Sequential replacements in a nanobody against a DUF2845 domain-containing protein from Pseudomonas

The surface covered by the binder was mixed: an acidic loop, a strand carrying both greasy and basic side chains, an aromatic patch, and a second loop with exposed backbone. It belonged to a DUF2845 domain-containing protein from Pseudomonas, and the binder was a nanobody of 120 residues. Nothing here was measured in a laboratory; the structures, and the verdict on each replacement, came from a structure prediction model's own confidence in the interface.

Target sequence: MRCSRGIASEGDTRQEVIDKCGEPVNKEIWEPGVRNQNTKTPKKGAAHVEFWTYGPDGGVYRKLRFIDDRLVQVEIIWK
Starting binder sequence: QVQLQESGGGSVQAGGSLRLSCVASGSISGLIYVDWYRQAPGKQRELVAGIFSSGTTYYGDFVKGRFTISRDNAKNTVYLQMDSLKPEDTAVYYCAAIKLRSLYSAEKYWGHGTQVTVSS

Predicted starting complex, target first:
Amino acid sequence: MRCSRGIASEGDTRQEVIDKCGEPVNKEIWEPGVRNQNTKTPKKGAAHVEFWTYGPDGGVYRKLRFIDDRLVQVEIIWK
Amino acid sequence: QVQLQESGGGSVQAGGSLRLSCVASGSISGLIYVDWYRQAPGKQRELVAGIFSSGTTYYGDFVKGRFTISRDNAKNTVYLQMDSLKPEDTAVYYCAAIKLRSLYSAEKYWGHGTQVTVSS
């Protein structure tokens, strides 16, 4: 993802993305184990998952998925 | 289920080299990245290097070009080439893998670790 202070790329941390792109317009946080439907207890080995939304920019939103503080995916959402 | 097995650890003198291997087996579809961590006695576990299924790599700041992560997809193996080893590199080295389970969830799997000892 091209930003004012660099390119946000796979493997970037949340802080590296902030440094390059600034604050997102939305963050959605999925804590480890809170979504375990079969037990009610934290799932062993669950990773932290977080989604950030950037935009709109030219009618486009970008949704970033972070897993354990690593950017793993950038999804483009068209309006 | 994913199983990770490290190998290639051992003892070397300062300035020496080692190559660590991490072999993944089991339900390995959906693995998105593999990391190497290390932990010395009395210290916190720290990232050494990582590699995405795409081939993108990243390194901890202390590596400073001394270590190289790579993979062989045919063998489901991730390698850590460690050159110019220093006594401060002495630690247990672990591989870890991240697997997607759904849009909102992922799992982290750990290997058992391999000892690296660098003597001066």

Numbering ran sequentially along each chain. In the starting model, binder CDR1 residues I32 and Y33 lay on target V72, with Y33 also against R70 and its side chain hydrogen-bonded to the backbone of I67. In CDR2, F52 covered E10, G11 and V72, S54 and T56 hydrogen-bonded to E10, and Y58 lay on R70. In CDR3, I98 met I67, while L103 and Y104 met F51, Y104 also reaching W30. A106 and K108 paired backbone to backbone with A47 and G45, and K108 formed a salt bridge with D68. This starting design was the first template; a mutant replaced it only if predicted to bind better.

Mutant 1. With F52Y, T56N and K108D, the binder was predicted to hold the target far less firmly, and the template stayed. F52 had covered E10, G11 and V72, T56 had bonded to E10, and K108 had bridged to D68; the mutant had no dependable placement for any of them. A likely contributor was K108D, which set an acid against the acidic D68.

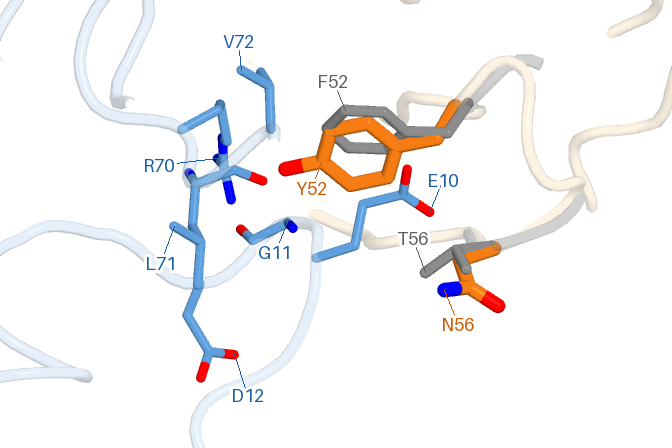
Close-up of F52Y and T56N near target residues E10, G11, D12, R70, L71 and V72, with the mutant laid onto the template's pose; old side chains are gray, new ones orange and target residues blue. Here and below, any dashes link polar atoms that lie close in one sampled model; the text goes by what most predictions agree on, which may be fewer bonds.

Mutant 2. Incorporating Y33S, F52Y and K108H was expected to reduce affinity greatly, so the template was kept. Y33 had bonded to the I67 backbone and covered R70 and V72, beside F52 and the K108 salt bridge. The modelled interface became too uncertain to read at all three positions. Serine is much smaller than tyrosine, which may have left R70 and V72 poorly covered.

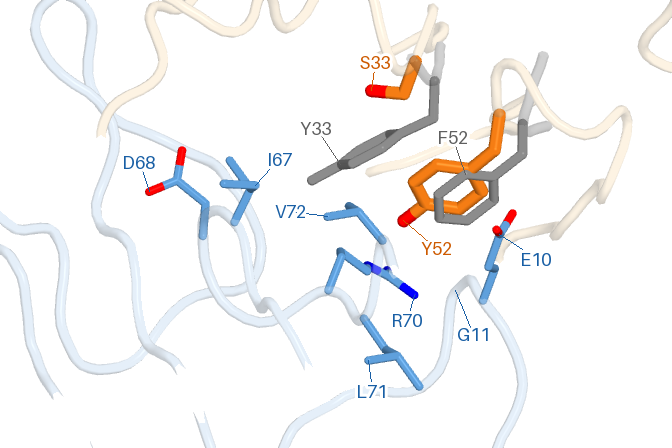
Close-up of Y33S and F52Y near target residues E10, G11, I67, D68, R70, L71 and V72.

Mutant 3. Engineered into the template, the S54Y, T56S and S105T replacements were predicted to loosen binding, and were not carried forward. S54 and T56 had both hydrogen-bonded to E10, and S105 had only grazed V49. None of the new side chains could be placed reliably. Tyrosine is far bulkier than serine, and may have fitted poorly beside E10.

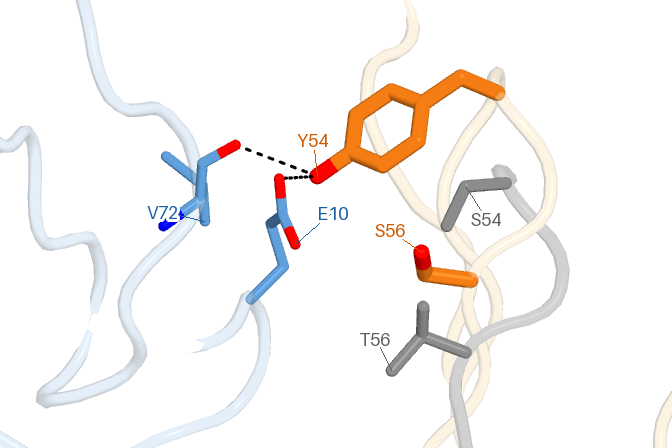
Close-up of S54Y and T56S near target residues E10 and V72.

Mutant 4. Checked in silico, I98V, L103E and K108R together looked like a large upgrade, and this mutant became the template. V98 touched I67 more lightly than I98 had, and E103 made only slight contact with F51 and R65 where L103 had rested on F51. R108 kept both the backbone pairing with G45 and the salt bridge with D68. An acid near the basic R65 was plausibly favorable, though the three effects were not separated.

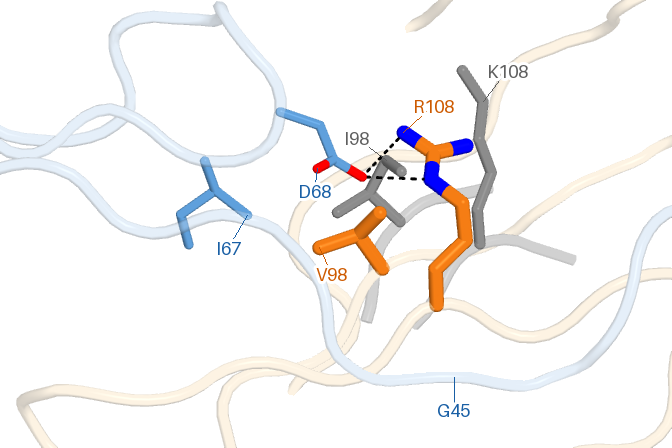
Close-up of I98V and K108R near target residues G45, I67 and D68.

Mutant 5. Our model estimated that Y33E, Y104R and Y109F together diminished binding severely, and the template stood. E33 lost the hydrogen bond to I67 and the cover over R70, keeping only a faint touch on V72. R104 still lay on W30 and F51, position 109 had no steady contact before or after, and Y58 gained contact with G11. The losses at position 33 probably contributed.

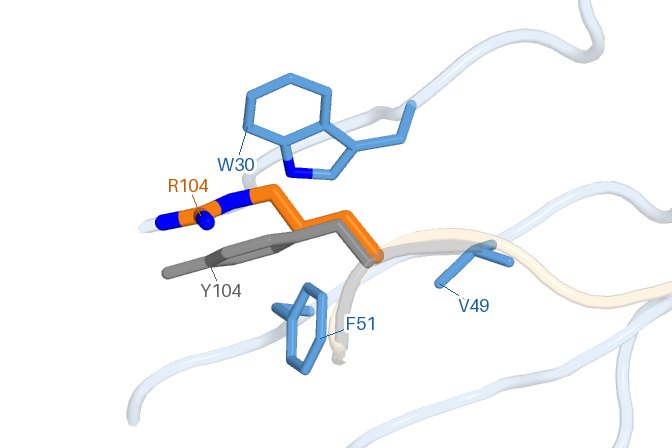
Close-up of Y104R near target residues W30, V49 and F51.

Mutant 6. With Y58F, Y104V and Y109D, the binder was predicted to hold the target more firmly, and it became the new template. F58 still covered R70, V104 still met W30 and F51, and D109, like Y109, had no steady contact. The replaced positions thus kept the same partners, and their contacts did not explain the gain. One possibility is that the hydroxyls of Y58 and Y104 were dispensable beside these partners.

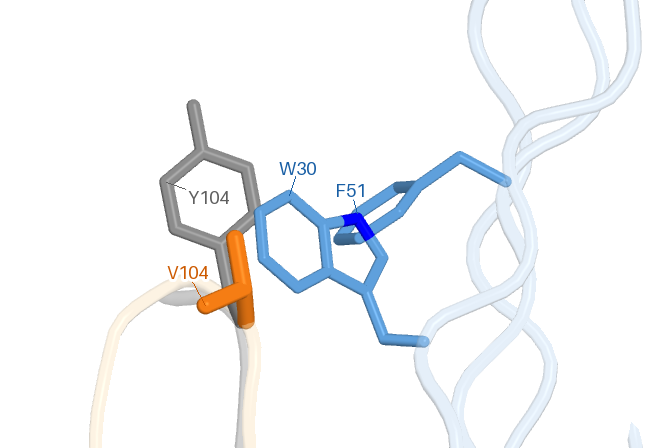
Close-up of Y104V near target residues W30 and F51.

Mutant 7. Incorporating F52W, L100W and S105N was expected to reduce affinity greatly, and the template was retained. In it, F52 covered E10, G11 and V72, L100 lay on R65, and S105 brushed V49. The model could not settle any of the three replacements. Two larger tryptophans may have been hard to accommodate, but the uncertain pose did not show where the trouble began.

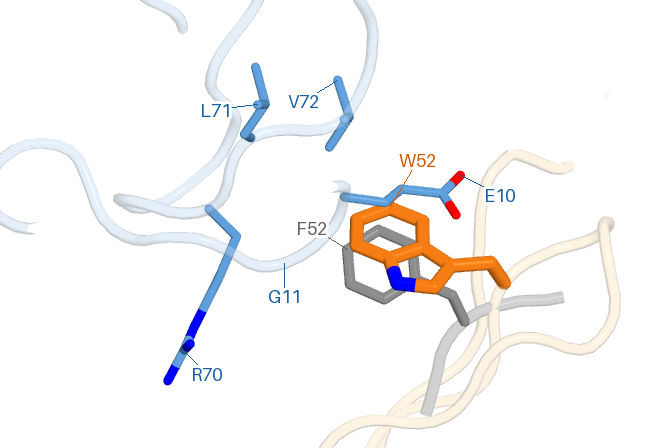
Close-up of F52W near target residues E10, G11, R70, L71 and V72.

Mutant 8. Engineered into the template, L100I, E103G and R108N were predicted to loosen binding markedly, and were dropped. E103 now bonded to R65 through its backbone and bridged to it through its side chain, L100 lay on R65, and R108 bridged to D68. No trustworthy contacts remained at these sites. Glycine and asparagine carry no charge, so neither salt bridge could form, a probable cause.

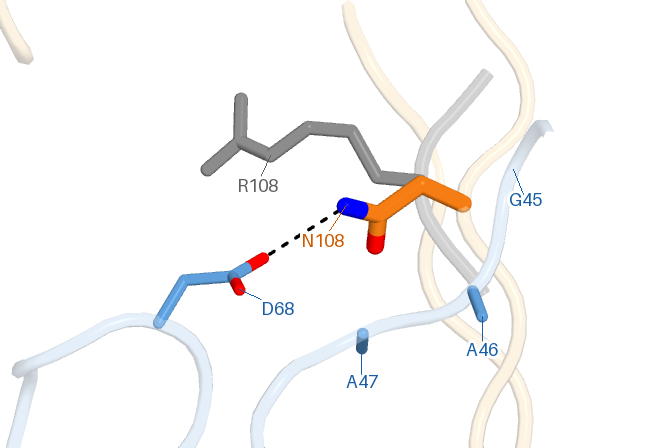
Close-up of R108N near target residues G45, A46, A47 and D68.

Mutant 9. Checked in silico, Y33M, F52L and A106M looked like a severe downgrade, leaving the template unchanged. Y33 had bonded to the I67 backbone, F52 had covered E10, G11 and V72, and A106 had paired with the A47 backbone while touching I67. All three placements became unreliable. Methionine cannot replace the tyrosine hydroxyl's hydrogen bond, and at position 106 it is much larger than alanine; either may have mattered.

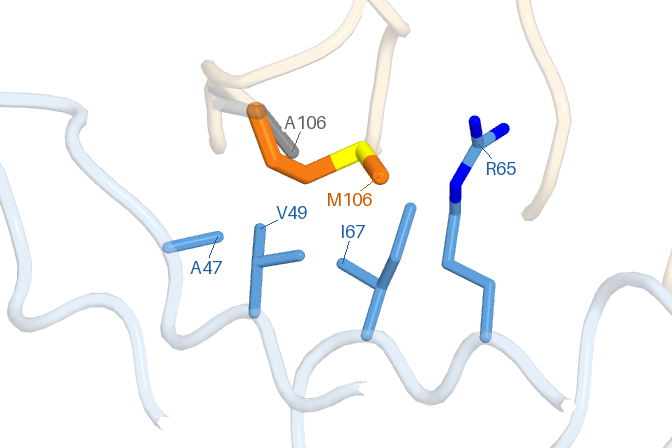
Close-up of A106M near target residues A47, V49, R65 and I67, with the mutant laid onto the template's pose.

Mutant 10. Our model estimated that F52L, S54G and F58S together diminished binding greatly, so the template remained. L52 kept E10 but lost G11 and V72, G54 bonded to E10 through its backbone instead of a side chain, and S58 barely reached R70. I32 and Y33 gained contact with I67, and Y33 a hydrogen bond to D68. These gains evidently did not compensate, perhaps because two aromatic side chains had been lost.

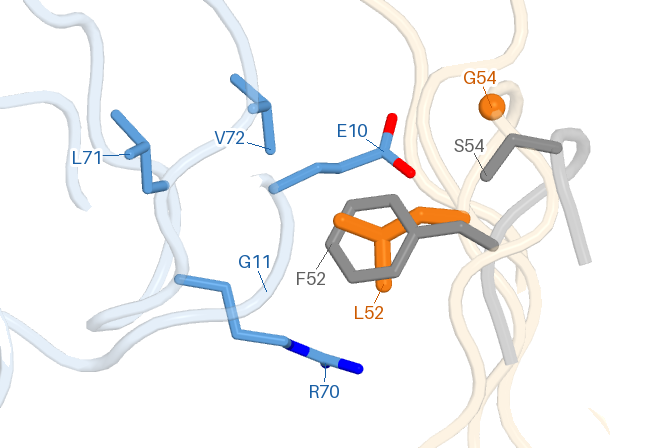
Close-up of F52L and S54G near target residues E10, G11, R70, L71 and V72.

Mutant 11. With I32V, F58Y and R108K, the binder was predicted to hold the target far less firmly, and the template stayed. V32 still met V72, Y58 still covered R70, and K108 kept its pairing with G45 and salt bridge with D68. The listed contacts therefore did not account for the large drop.

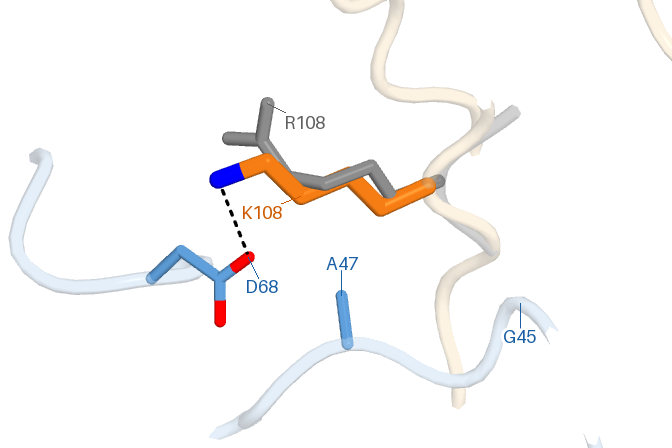
Close-up of R108K near target residues G45, A47 and D68.

Mutant 12. Incorporating I32L, S54E and L100Y was expected to reduce affinity greatly, and none was carried forward. I32 had met V72, S54 had bonded to E10, and L100 had lain on R65; the mutant gave no clear view of their successors. S54E placed a negative charge near the acidic E10, where repulsion was likely.

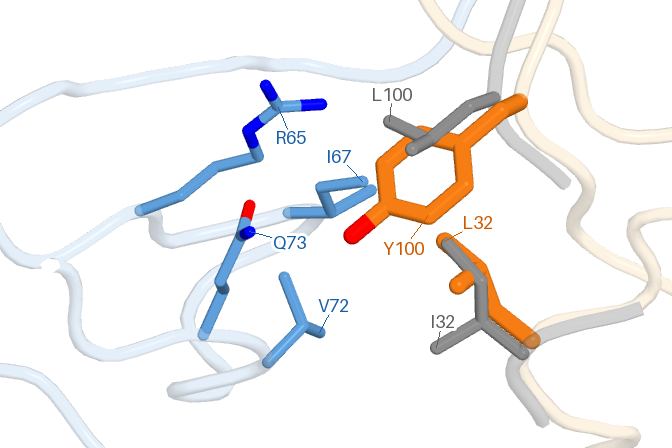
Close-up of I32L and L100Y near target residues R65, I67, V72 and Q73.

Mutant 13. Engineered into the template, F58Y, E103I and S105F were predicted to loosen binding, and the template was kept. Y58 still covered R70, and F105 gained contact with A46. I103 kept the backbone hydrogen bond to R65 but lost the salt bridge, since isoleucine has no charge. That loss may have outweighed the added contact.

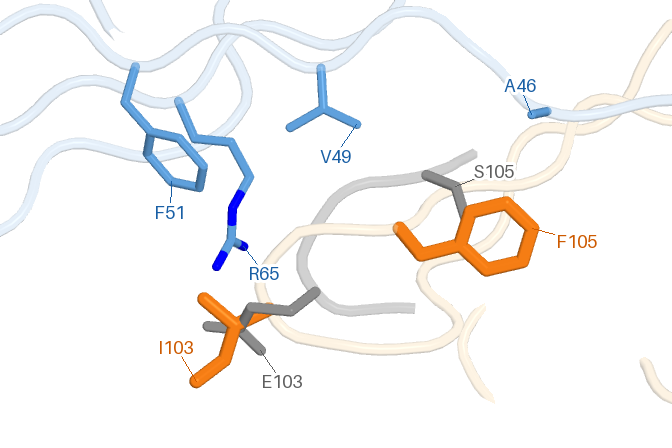
Close-up of E103I and S105F near target residues A46, V49, F51 and R65.

Mutant 14. Checked in silico, F52Y, F58D and R108T looked like a severe downgrade, and the template stood. F52 had covered E10, G11 and V72, F58 had lain on R70, and R108 had paired with G45 and bridged to D68. None of these positions was modelled with confidence afterwards. Threonine could not supply the positive charge facing D68, a plausible part of the loss.

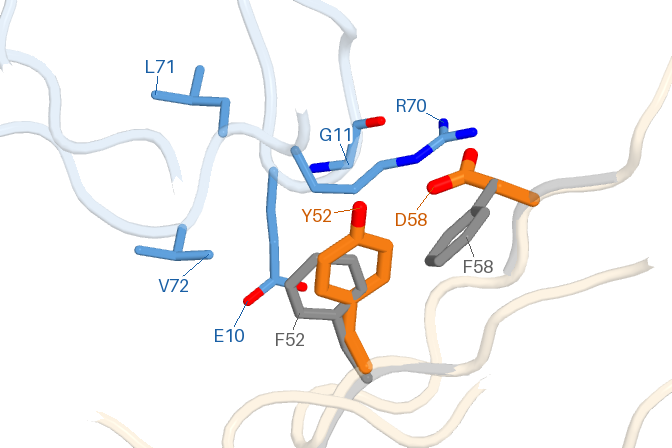
Close-up of F52Y and F58D near target residues E10, G11, R70, L71 and V72, with the mutant laid onto the template's pose.

Mutant 15. Our model estimated that F52W, S54R and F58P together diminished binding severely, so the template was unchanged. The contacts of F52 with E10, G11 and V72, of S54 with E10, and of F58 with R70 all became unreadable. R54 offered a charge opposite to E10, yet no rescue appeared. Proline's loss of the aromatic ring over R70 may have contributed.

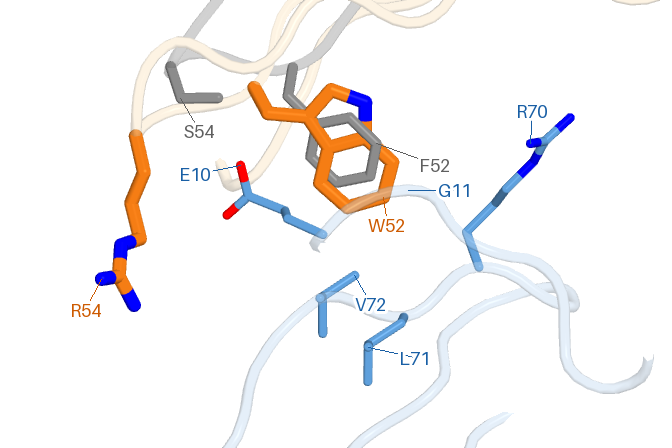
Close-up of F52W and S54R near target residues E10, G11, R70, L71 and V72.

Mutant 16. With L100W, E103I and E107V, the binder was predicted to hold the target less firmly, and the template remained. W100 spread from R65 onto I67 and V72, and V107 settled on G45, where E107 had only skimmed G45, A46 and A47. I103 kept its backbone bond to R65 without the salt bridge. Losing that charge pair probably offset the wider contact.

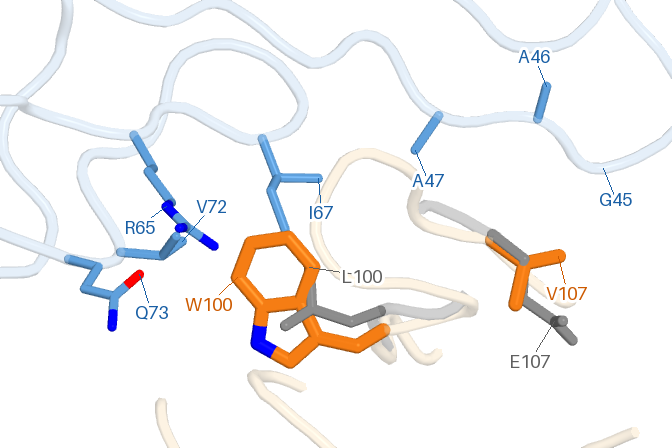
Close-up of L100W and E107V near target residues G45, A46, A47, R65, I67, V72 and Q73.

Mutant 17. Incorporating F52M, V104A and R108K was expected to reduce affinity greatly, and the template was retained. M52 lost G11, and T56 lost its packing on E10. A104 still met W30 and F51, and K108 kept both its contacts. Y33 gained I67, F58 gained G11, and D35 formed a salt bridge with R70. Smaller alanine may have filled the aromatic patch less well, but the cause was not isolated.

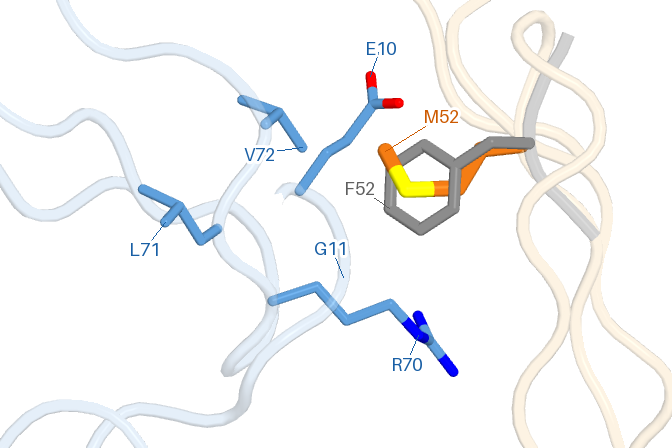
Close-up of F52M near target residues E10, G11, R70, L71 and V72.

Mutant 18. Engineered into the template, Y33F, S54G and F58P were predicted to loosen binding markedly, and were rejected. F33 still covered R70 and V72 but, lacking a hydroxyl, lost the hydrogen bond to I67. G54 bonded to E10 through its backbone, and P58 had no steady contact. D35, L47 and F52 all gained contact with R70, D35 through a salt bridge. Those gains apparently did not offset the losses.

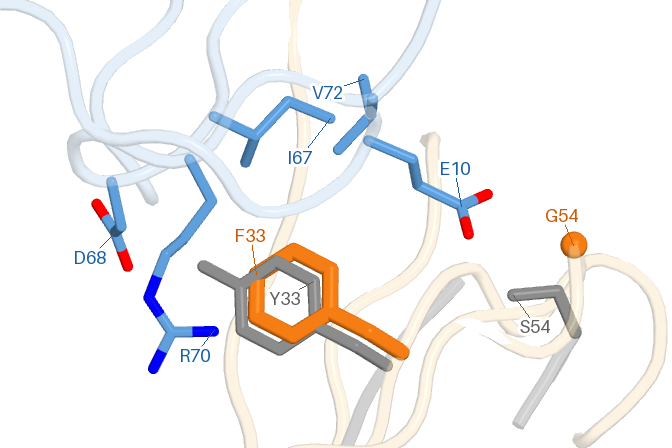
Close-up of Y33F and S54G near target residues E10, I67, D68, R70 and V72.

The best-predicted design was therefore mutant 6, which combined I98V, L103E and K108R with Y58F, Y104V and Y109D. It was predicted to bind far better than the starting design.

Final binder sequence: QVQLQESGGGSVQAGGSLRLSCVASGSISGLIYVDWYRQAPGKQRELVAGIFSSGTTFYGDFVKGRFTISRDNAKNTVYLQMDSLKPEDTAVYYCAAVKLRSEVSAERDWGHGTQVTVSS

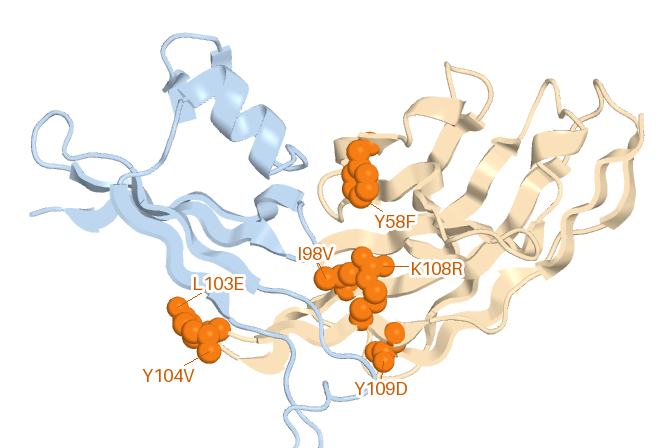
The whole final complex, with the target pale blue, the binder pale orange, and the side chains that differ from the start shown as orange spheres.

What this target wanted from a binder, as far as the predictions went, was a set of distinct side chains matched to distinct patches. Because replacements always came in threes, each lesson is a tendency, not an isolated effect.

Over the strand, the predictions favored tyrosine at 33, which combined cover over R70 and V72 with a hydrogen bond to I67; serine, glutamate, methionine and phenylalanine all appeared in weaker-ranked mutants. Isoleucine at 32 was likewise best left alone. Phenylalanine was favored at 52, where tyrosine, tryptophan, leucine and methionine all accompanied large predicted losses. Near E10, small hydroxyl side chains at 54 and 56 were favored over the alternatives tried. An aromatic at 58 suited R70, with phenylalanine tentatively ahead of tyrosine; serine, aspartate and proline are best avoided.

In CDR3, glutamate at 103 suited the basic R65, and leucine at 100 did better than isoleucine, tyrosine or tryptophan in the combinations tried. Valine at 104 was favored against W30 and F51, over arginine or alanine. Small alanine at 106 fitted beside A47 and I67. At 108 a positive charge facing D68 appeared important: arginine was favored, lysine less clearly so, and aspartate, histidine, asparagine and threonine are best avoided. Extra contacts alone were a poor guide, since several mutants gained them and were still predicted to bind less well.